Side-chain swaps in a minibinder against RsfS

The target is the ribosomal silencing factor RsfS from Gammaproteobacteria, a protein that keeps the two ribosomal subunits from joining. The site is a largely hydrophobic stretch of sheet, bordered by loops, a helical segment and several acidic side chains.

Target sequence: MQIDALKTLVIEALEDVKANDITMLDVSRLTSVTDWMVVASGTSSRHISALANSVITAAKENGVPPLGVEGENGADWVLVDLGDLVVHLMLPQTRELYDLERLWADLPTDSTDVGAGECAEDGAEEVGEEVKA

Starting binder, 77 residues: PSEAELERRIKRLERYIAIFLDLAEYARGNREAFRRALRIAEVYVERLEEKAGGNYSERSKELLEIFYRYKEELERQ

Every structure and binding outcome here is computed, and none has been measured.

The binder initially meets the site with two helices. On the first, R15 and Y16 bond to target D81, while I19, F20, L23 and Y26 cover mostly nonpolar surface. On the second, I40 lies among target W77, Y98 and L100, and R47 pairs with target E70. Each mutant is made from, and compared with, the best design so far, called the incumbent. Swaps always refer to binder residues.

Following R12N/I19Q/L23F/A27L, predicted binding is greatly reduced. F23 reaches target V27, T31 and M37 but leaves L103, which now touches binder L27 and loses binder A37. Q19 gives up target T34, and N12 trades packing against target L67 and G68 for a backbone hydrogen bond. A polar glutamine may suit the patch around target V33 poorly, though no swap is isolated.

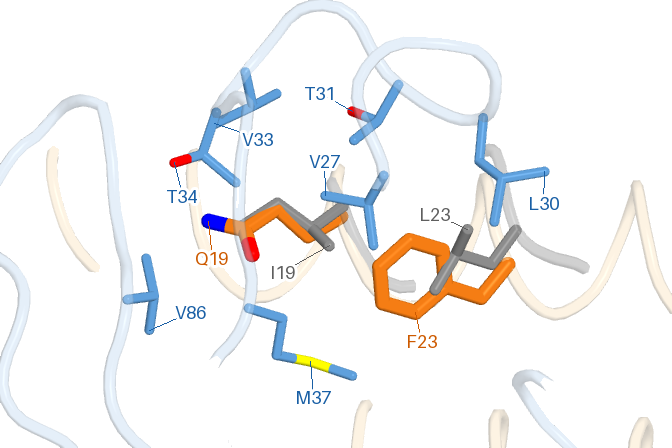
L23F and I19Q near target V27, L30, V33 and M37, with old side chains gray, new ones orange and target residues blue. These views use one predicted model apiece and draw its polar contacts as dashes; the text follows the consensus of the predictions, so the two can differ.

Incorporating R12F/I19V/F20V/Y26D is expected to reduce affinity sharply. No reliable bound arrangement emerges, so only the old contacts offer clues. F20 lay against target M37, H88 and L100, and Y26 against target L30, L107 and P108. Valine probably underfills the first patch, while aspartate brings charge to the second.

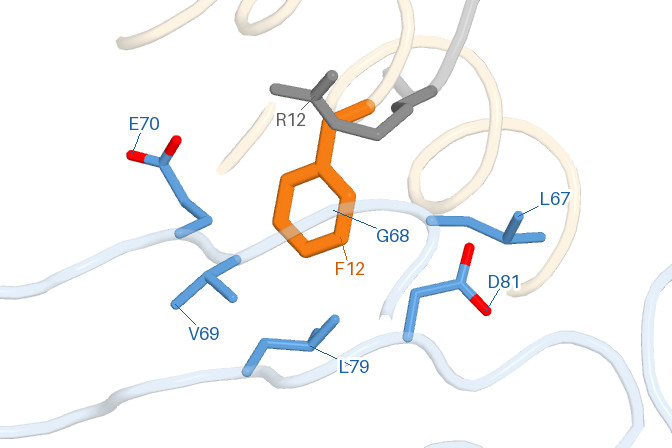
R12F with target L67, G68, E70 and D81.

The R15S/A27W mutant is predicted to engage the target far less strongly than the incumbent. Serine still touches target V33, but loses arginine's salt bridge to D81 and hydrogen bonds to the backbone of V33 and G83. W27 meets target L103, D106 and L107, the binder shifts, and its Y16 leaves target E70 and L79. Either the lost anchor or the added bulk could drive the shift.

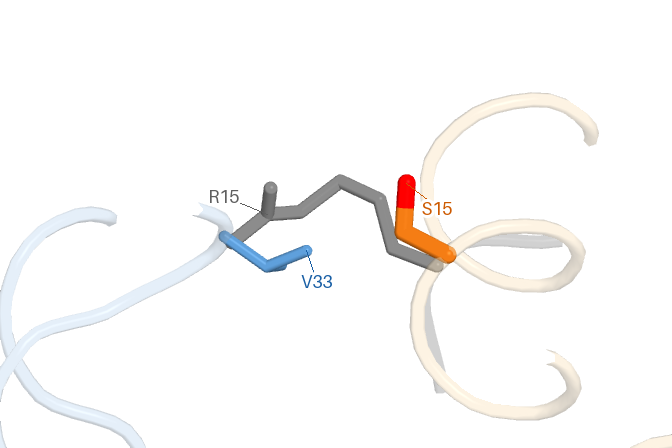
R15S beside target V33, with the old binder laid onto the new pose.

For F20T/N30H, computed binding moves steeply downward, and the binder's placement becomes uncertain. Small, polar threonine is unlikely to replace a phenyl ring against target M37 and L100. The loop residue N30 had touched target D106, so its swap may contribute.

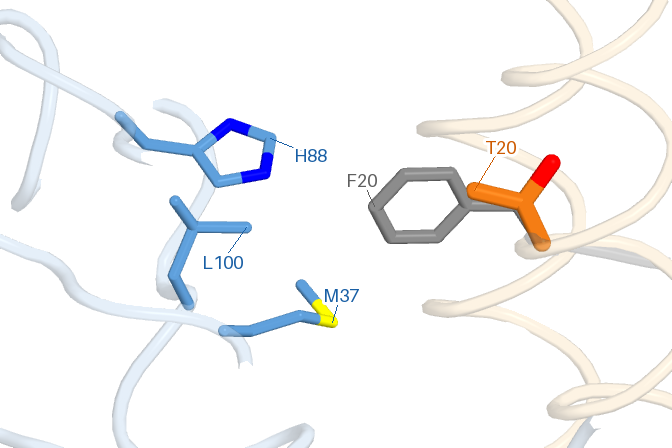
F20T with target M37, H88 and L100.

Against the incumbent, R12M/D22W/A33K/R39M is predicted to be far worse. It yields no dependable complex. The swaps remove the side chains that hydrogen bond to target T31 (from D22) and the backbone of target L97 (from R39), and put a long lysine where alanine met target D106. Their separate costs are unknown.

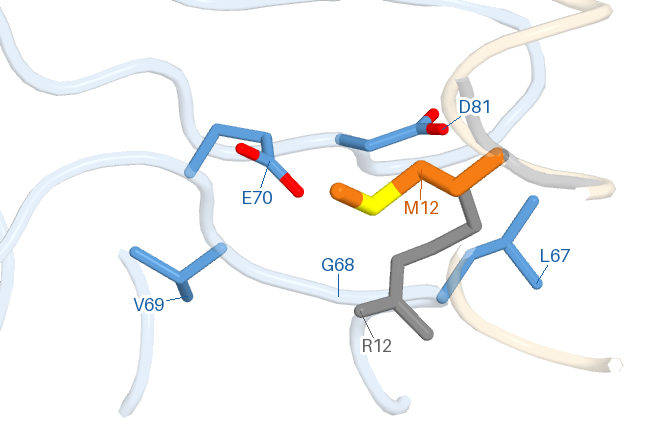
R12M near target L67, G68 and E70, with the mutant laid onto the earlier design's pose.

After R36S/A37K, modelled binding is much weaker, with no settled docking. Serine cannot preserve the salt bridge from R36 to target D99. Lysine also brings length and charge to the spot where A37 rested against target L103, plausibly obstructing a close nonpolar fit.

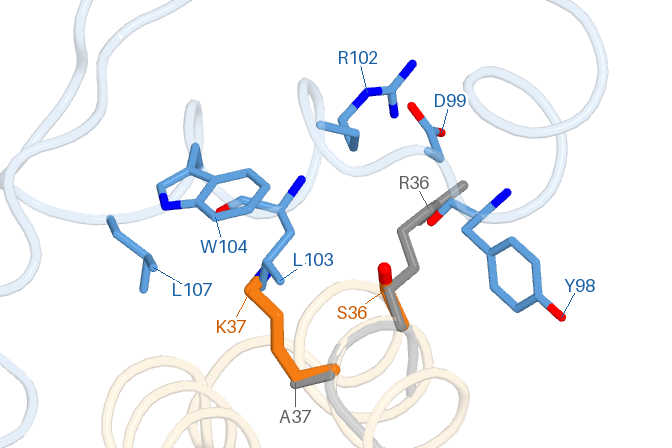
R36S and A37K near target D99, R102 and L103, with the mutant laid onto the earlier design's pose.

Introducing D22P/N30Y/R39M is expected to cut affinity severely, and the new contacts cannot be assigned. Proline lacks both the carboxylate that bonded to target T31 and the backbone amide hydrogen that a helix needs. Distortion of the first helix is therefore a reasonable, unproven explanation.

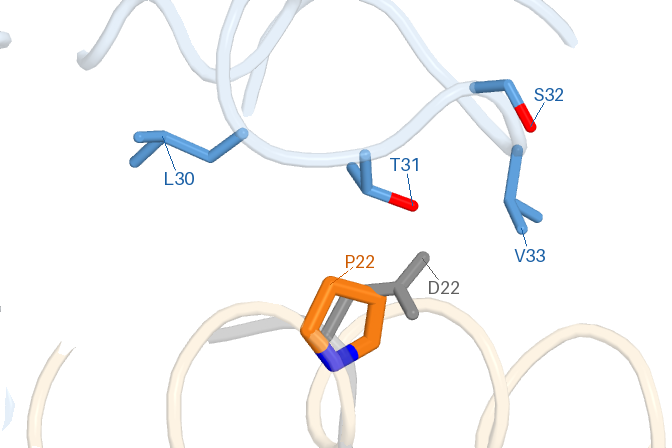
D22P near target L30, T31 and S32, with the mutant laid onto the earlier design's pose.

The L23W/I40W mutant binds far less strongly than the incumbent in the prediction, finding no convincing position. L23 had fitted against target L30 and L103, and I40 among target W77, Y98 and L100. Tryptophan is also hydrophobic, so excess size at one or both positions is the likelier problem.

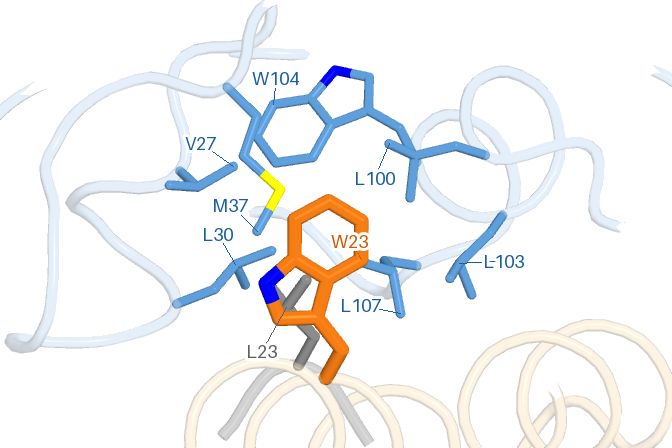
L23W among target V27, L30, M37, L103 and W104.

With L23F/R39M/Y44F/E65R, predicted binding moves upward, and this mutant becomes the incumbent. F23 keeps target L30 and L103 while adding V27, T31, M37 and W104, suggesting that a flat ring fills this hollow better than leucine. F44 keeps target L79 and gains W77, which also exchanges binder I40 for V43. M39 retains target Y98 but loses L97, and R65 makes no lasting contact.

No single swap can take the credit. L23F and R39M both appeared in much weaker mutants, which shows that a poor combination need not condemn each of its members.

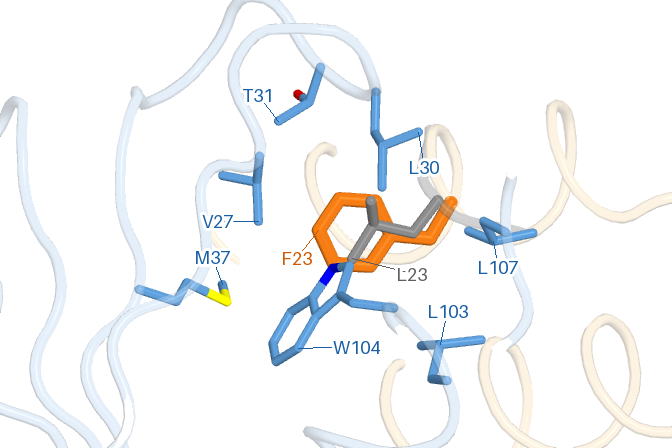
L23F among target V27, L30, T31, M37, L103 and W104.

Relative to the new incumbent, R12G/F20I/F23Y/A33I is computed to be far worse. G12 loses target L67 and G68, and I20 loses target M37 and L100. Y23 does hydrogen bond to the backbone of target L103 and W104, but leaves V27, T31 and M37. Those bonds, and the contacts of I33 with target L103 and D106, apparently cannot repay the lost packing.

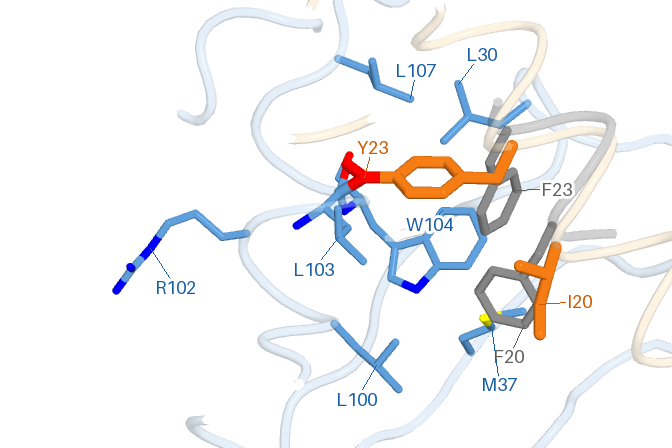
F23Y and F20I with target M37, L100, L103 and W104.

Following R15K/D22F/A37M/V43I, predicted binding falls greatly and no clear complex forms. Lysine keeps the charge of R15 but lacks the branched head that linked target D81 with nearby backbone. Phenylalanine cannot make the hydrogen bond from D22 to target T31. Both losses may matter, as may the extra bulk on the second helix.

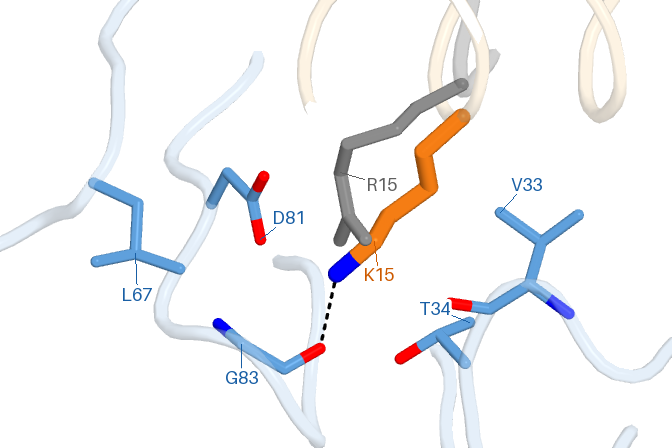
R15K with target V33, D81 and G83.

Incorporating F20W/D22P/M39V/R47H is expected to lower affinity drastically, leaving the binding geometry unresolved. Proline again threatens the first helix, tryptophan may crowd target M37 and L100, and histidine is a short, mostly neutral substitute in the salt bridge to target E70.

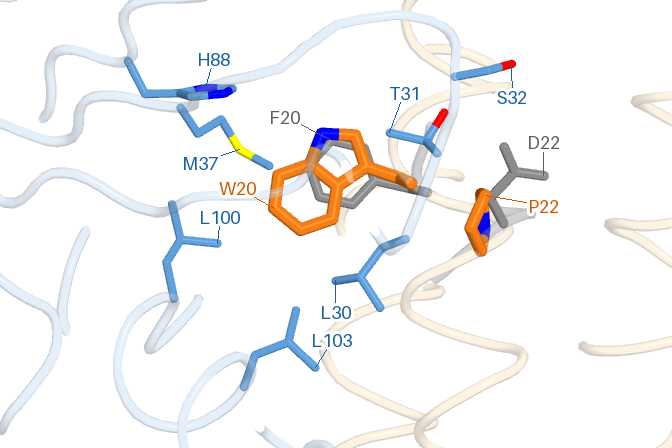
F20W and D22P with target T31, M37, H88 and L100.

The R15K/F20K/Y26W mutant is modelled as engaging the target far more weakly than the incumbent, without a trustworthy placement. K20 would bury a charge against target M37 and L100, which is usually costly. The altered anchor at target D81 and the larger ring beside target L30 could add to the penalty.

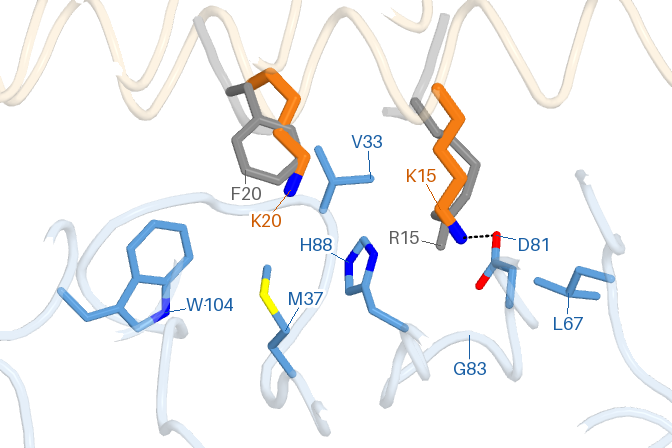
R15K and F20K with target V33, M37, D81 and H88.

For K11R/E49K/K51A, the direction of predicted binding is upward, and all three swaps are carried forward. None of these positions touches the target steadily, before or after. Elsewhere, R12 gains a hydrogen bond to the backbone of target V69, R15 meets target L67, and I19 meets target T31, while F23 loses target L103. The effect may be indirect, and the contacts do not establish its cause.

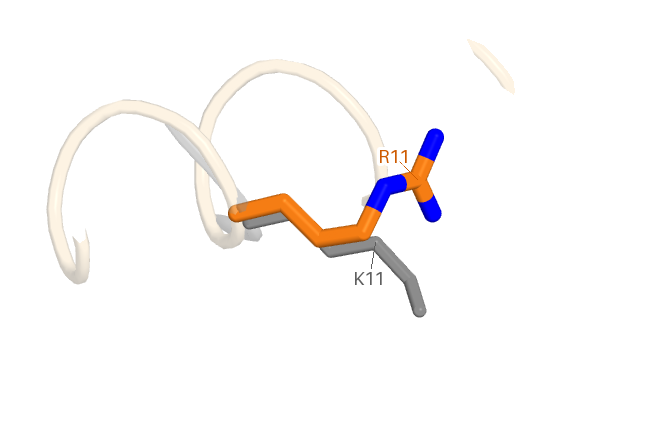
K11R, with no target residue close enough to be drawn.

Compared with that incumbent, Y26L/E46D is predicted to bind better and replaces it. By this stage Y26 rests only against target L30, whereas leucine reaches both L30 and P108. A compact aliphatic group may suit this nonpolar edge. F23 regains target L103 and loses W104. Position 46 has no steady contact, but a contribution from D46 cannot be excluded.

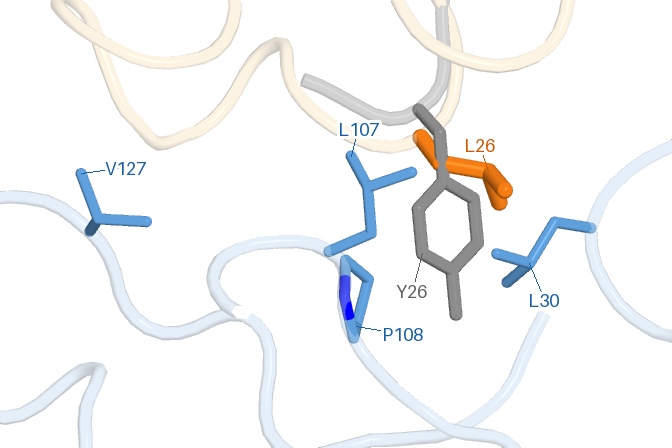
Y26L with target L30, L107 and P108.

After D22L/R31K/E32Y, computed binding is greatly diminished. Leucine only grazes target T31, the hydrogen bond is gone, and R15 loses its bonds to the backbone of target V33 and G83. New contacts elsewhere, including a salt bridge from R12 to target E70, do not compensate. Since binder positions 31 and 32 stay off the interface, D22L is the likeliest cause.

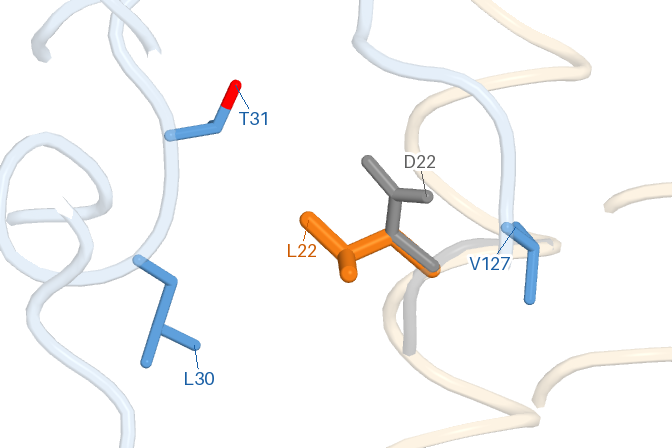
D22L near target L30, T31 and V127, with the old binder laid onto the new pose.

Introducing R12Y/A27F/F44M/R47K is expected to weaken affinity greatly, and no credible docking remains. The swaps remove the arginine lying along target L67, G68 and V69 and the ring against target W77 and L79. They also enlarge A27, as two earlier unfavorable mutants did, although always alongside other changes.

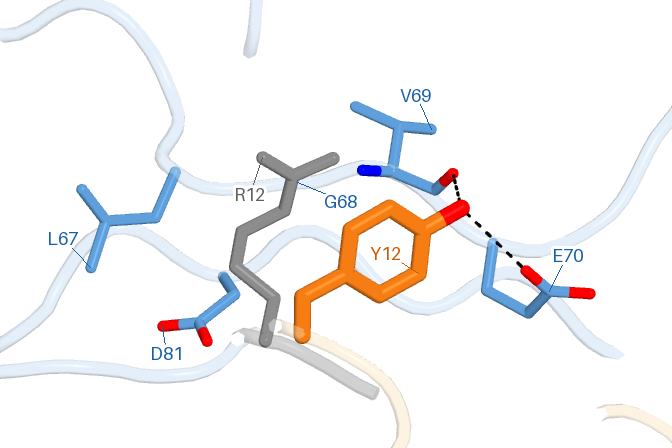
R12Y with target L67, G68, V69 and E70.

The F34L/R47K/K71R mutant is predicted to engage the target about as strongly as the incumbent, which stays. K47 loses the salt bridge to target E70 and scarcely reaches it, while positions 34 and 71 make no lasting contact. Binder R12 now pairs with that glutamate and R9 lies against it, so neighboring arginines may cover the loss.

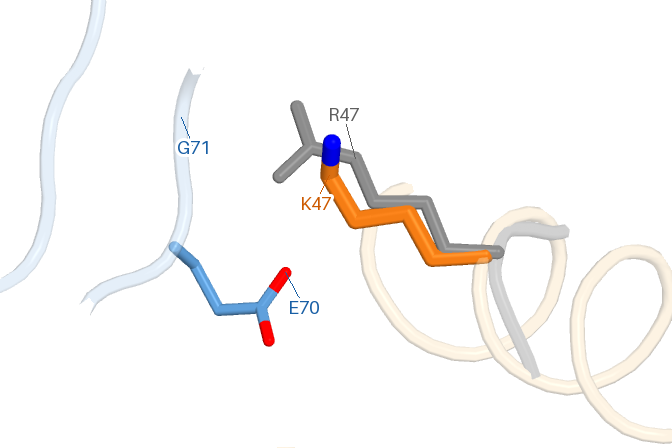
R47K with target E70 and G71.

The best design overall carries K11R/L23F/Y26L/R39M/Y44F/E46D/E49K/K51A/E65R. It is predicted to bind far better than the start, with a confidently modelled interface.

Final sequence: PSEAELERRIRRLERYIAIFLDFAELARGNREAFRRALMIAEVFVDRLKEAAGGNYSERSKELLRIFYRYKEELERQ

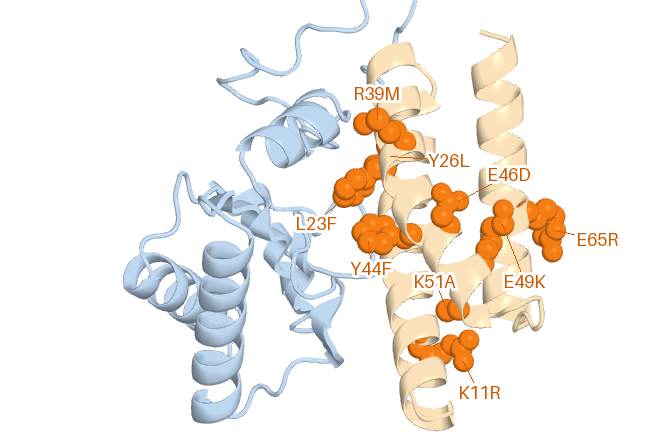
The whole final complex, with the target pale blue, the binder pale orange and side chains that differ from the start as orange spheres.

The predictions favor a hydrophobic center of well-matched size. On the first helix, that means phenylalanine at 20 against target L100 and L103, phenylalanine at 23 among target V27, L30 and M37, and aliphatic residues at 19 and 26. On the second, a small A37 meets target L103, while nonpolar M39, I40, V43 and F44 cover target W77, L79, Y98 and L100.

Around that center they favor precise polar partners: R15 and Y16 for target D81, D22 for target T31, R12 along the target strand from L67 to V69, and positive charge near target E70, where R47 appears replaceable. They disfavor combinations that replace F20, R15 or D22, put proline in the first helix, enlarge A27 or A37, or place tryptophan at both 23 and 40. Because every mutant carries several swaps, each of these preferences remains an inference.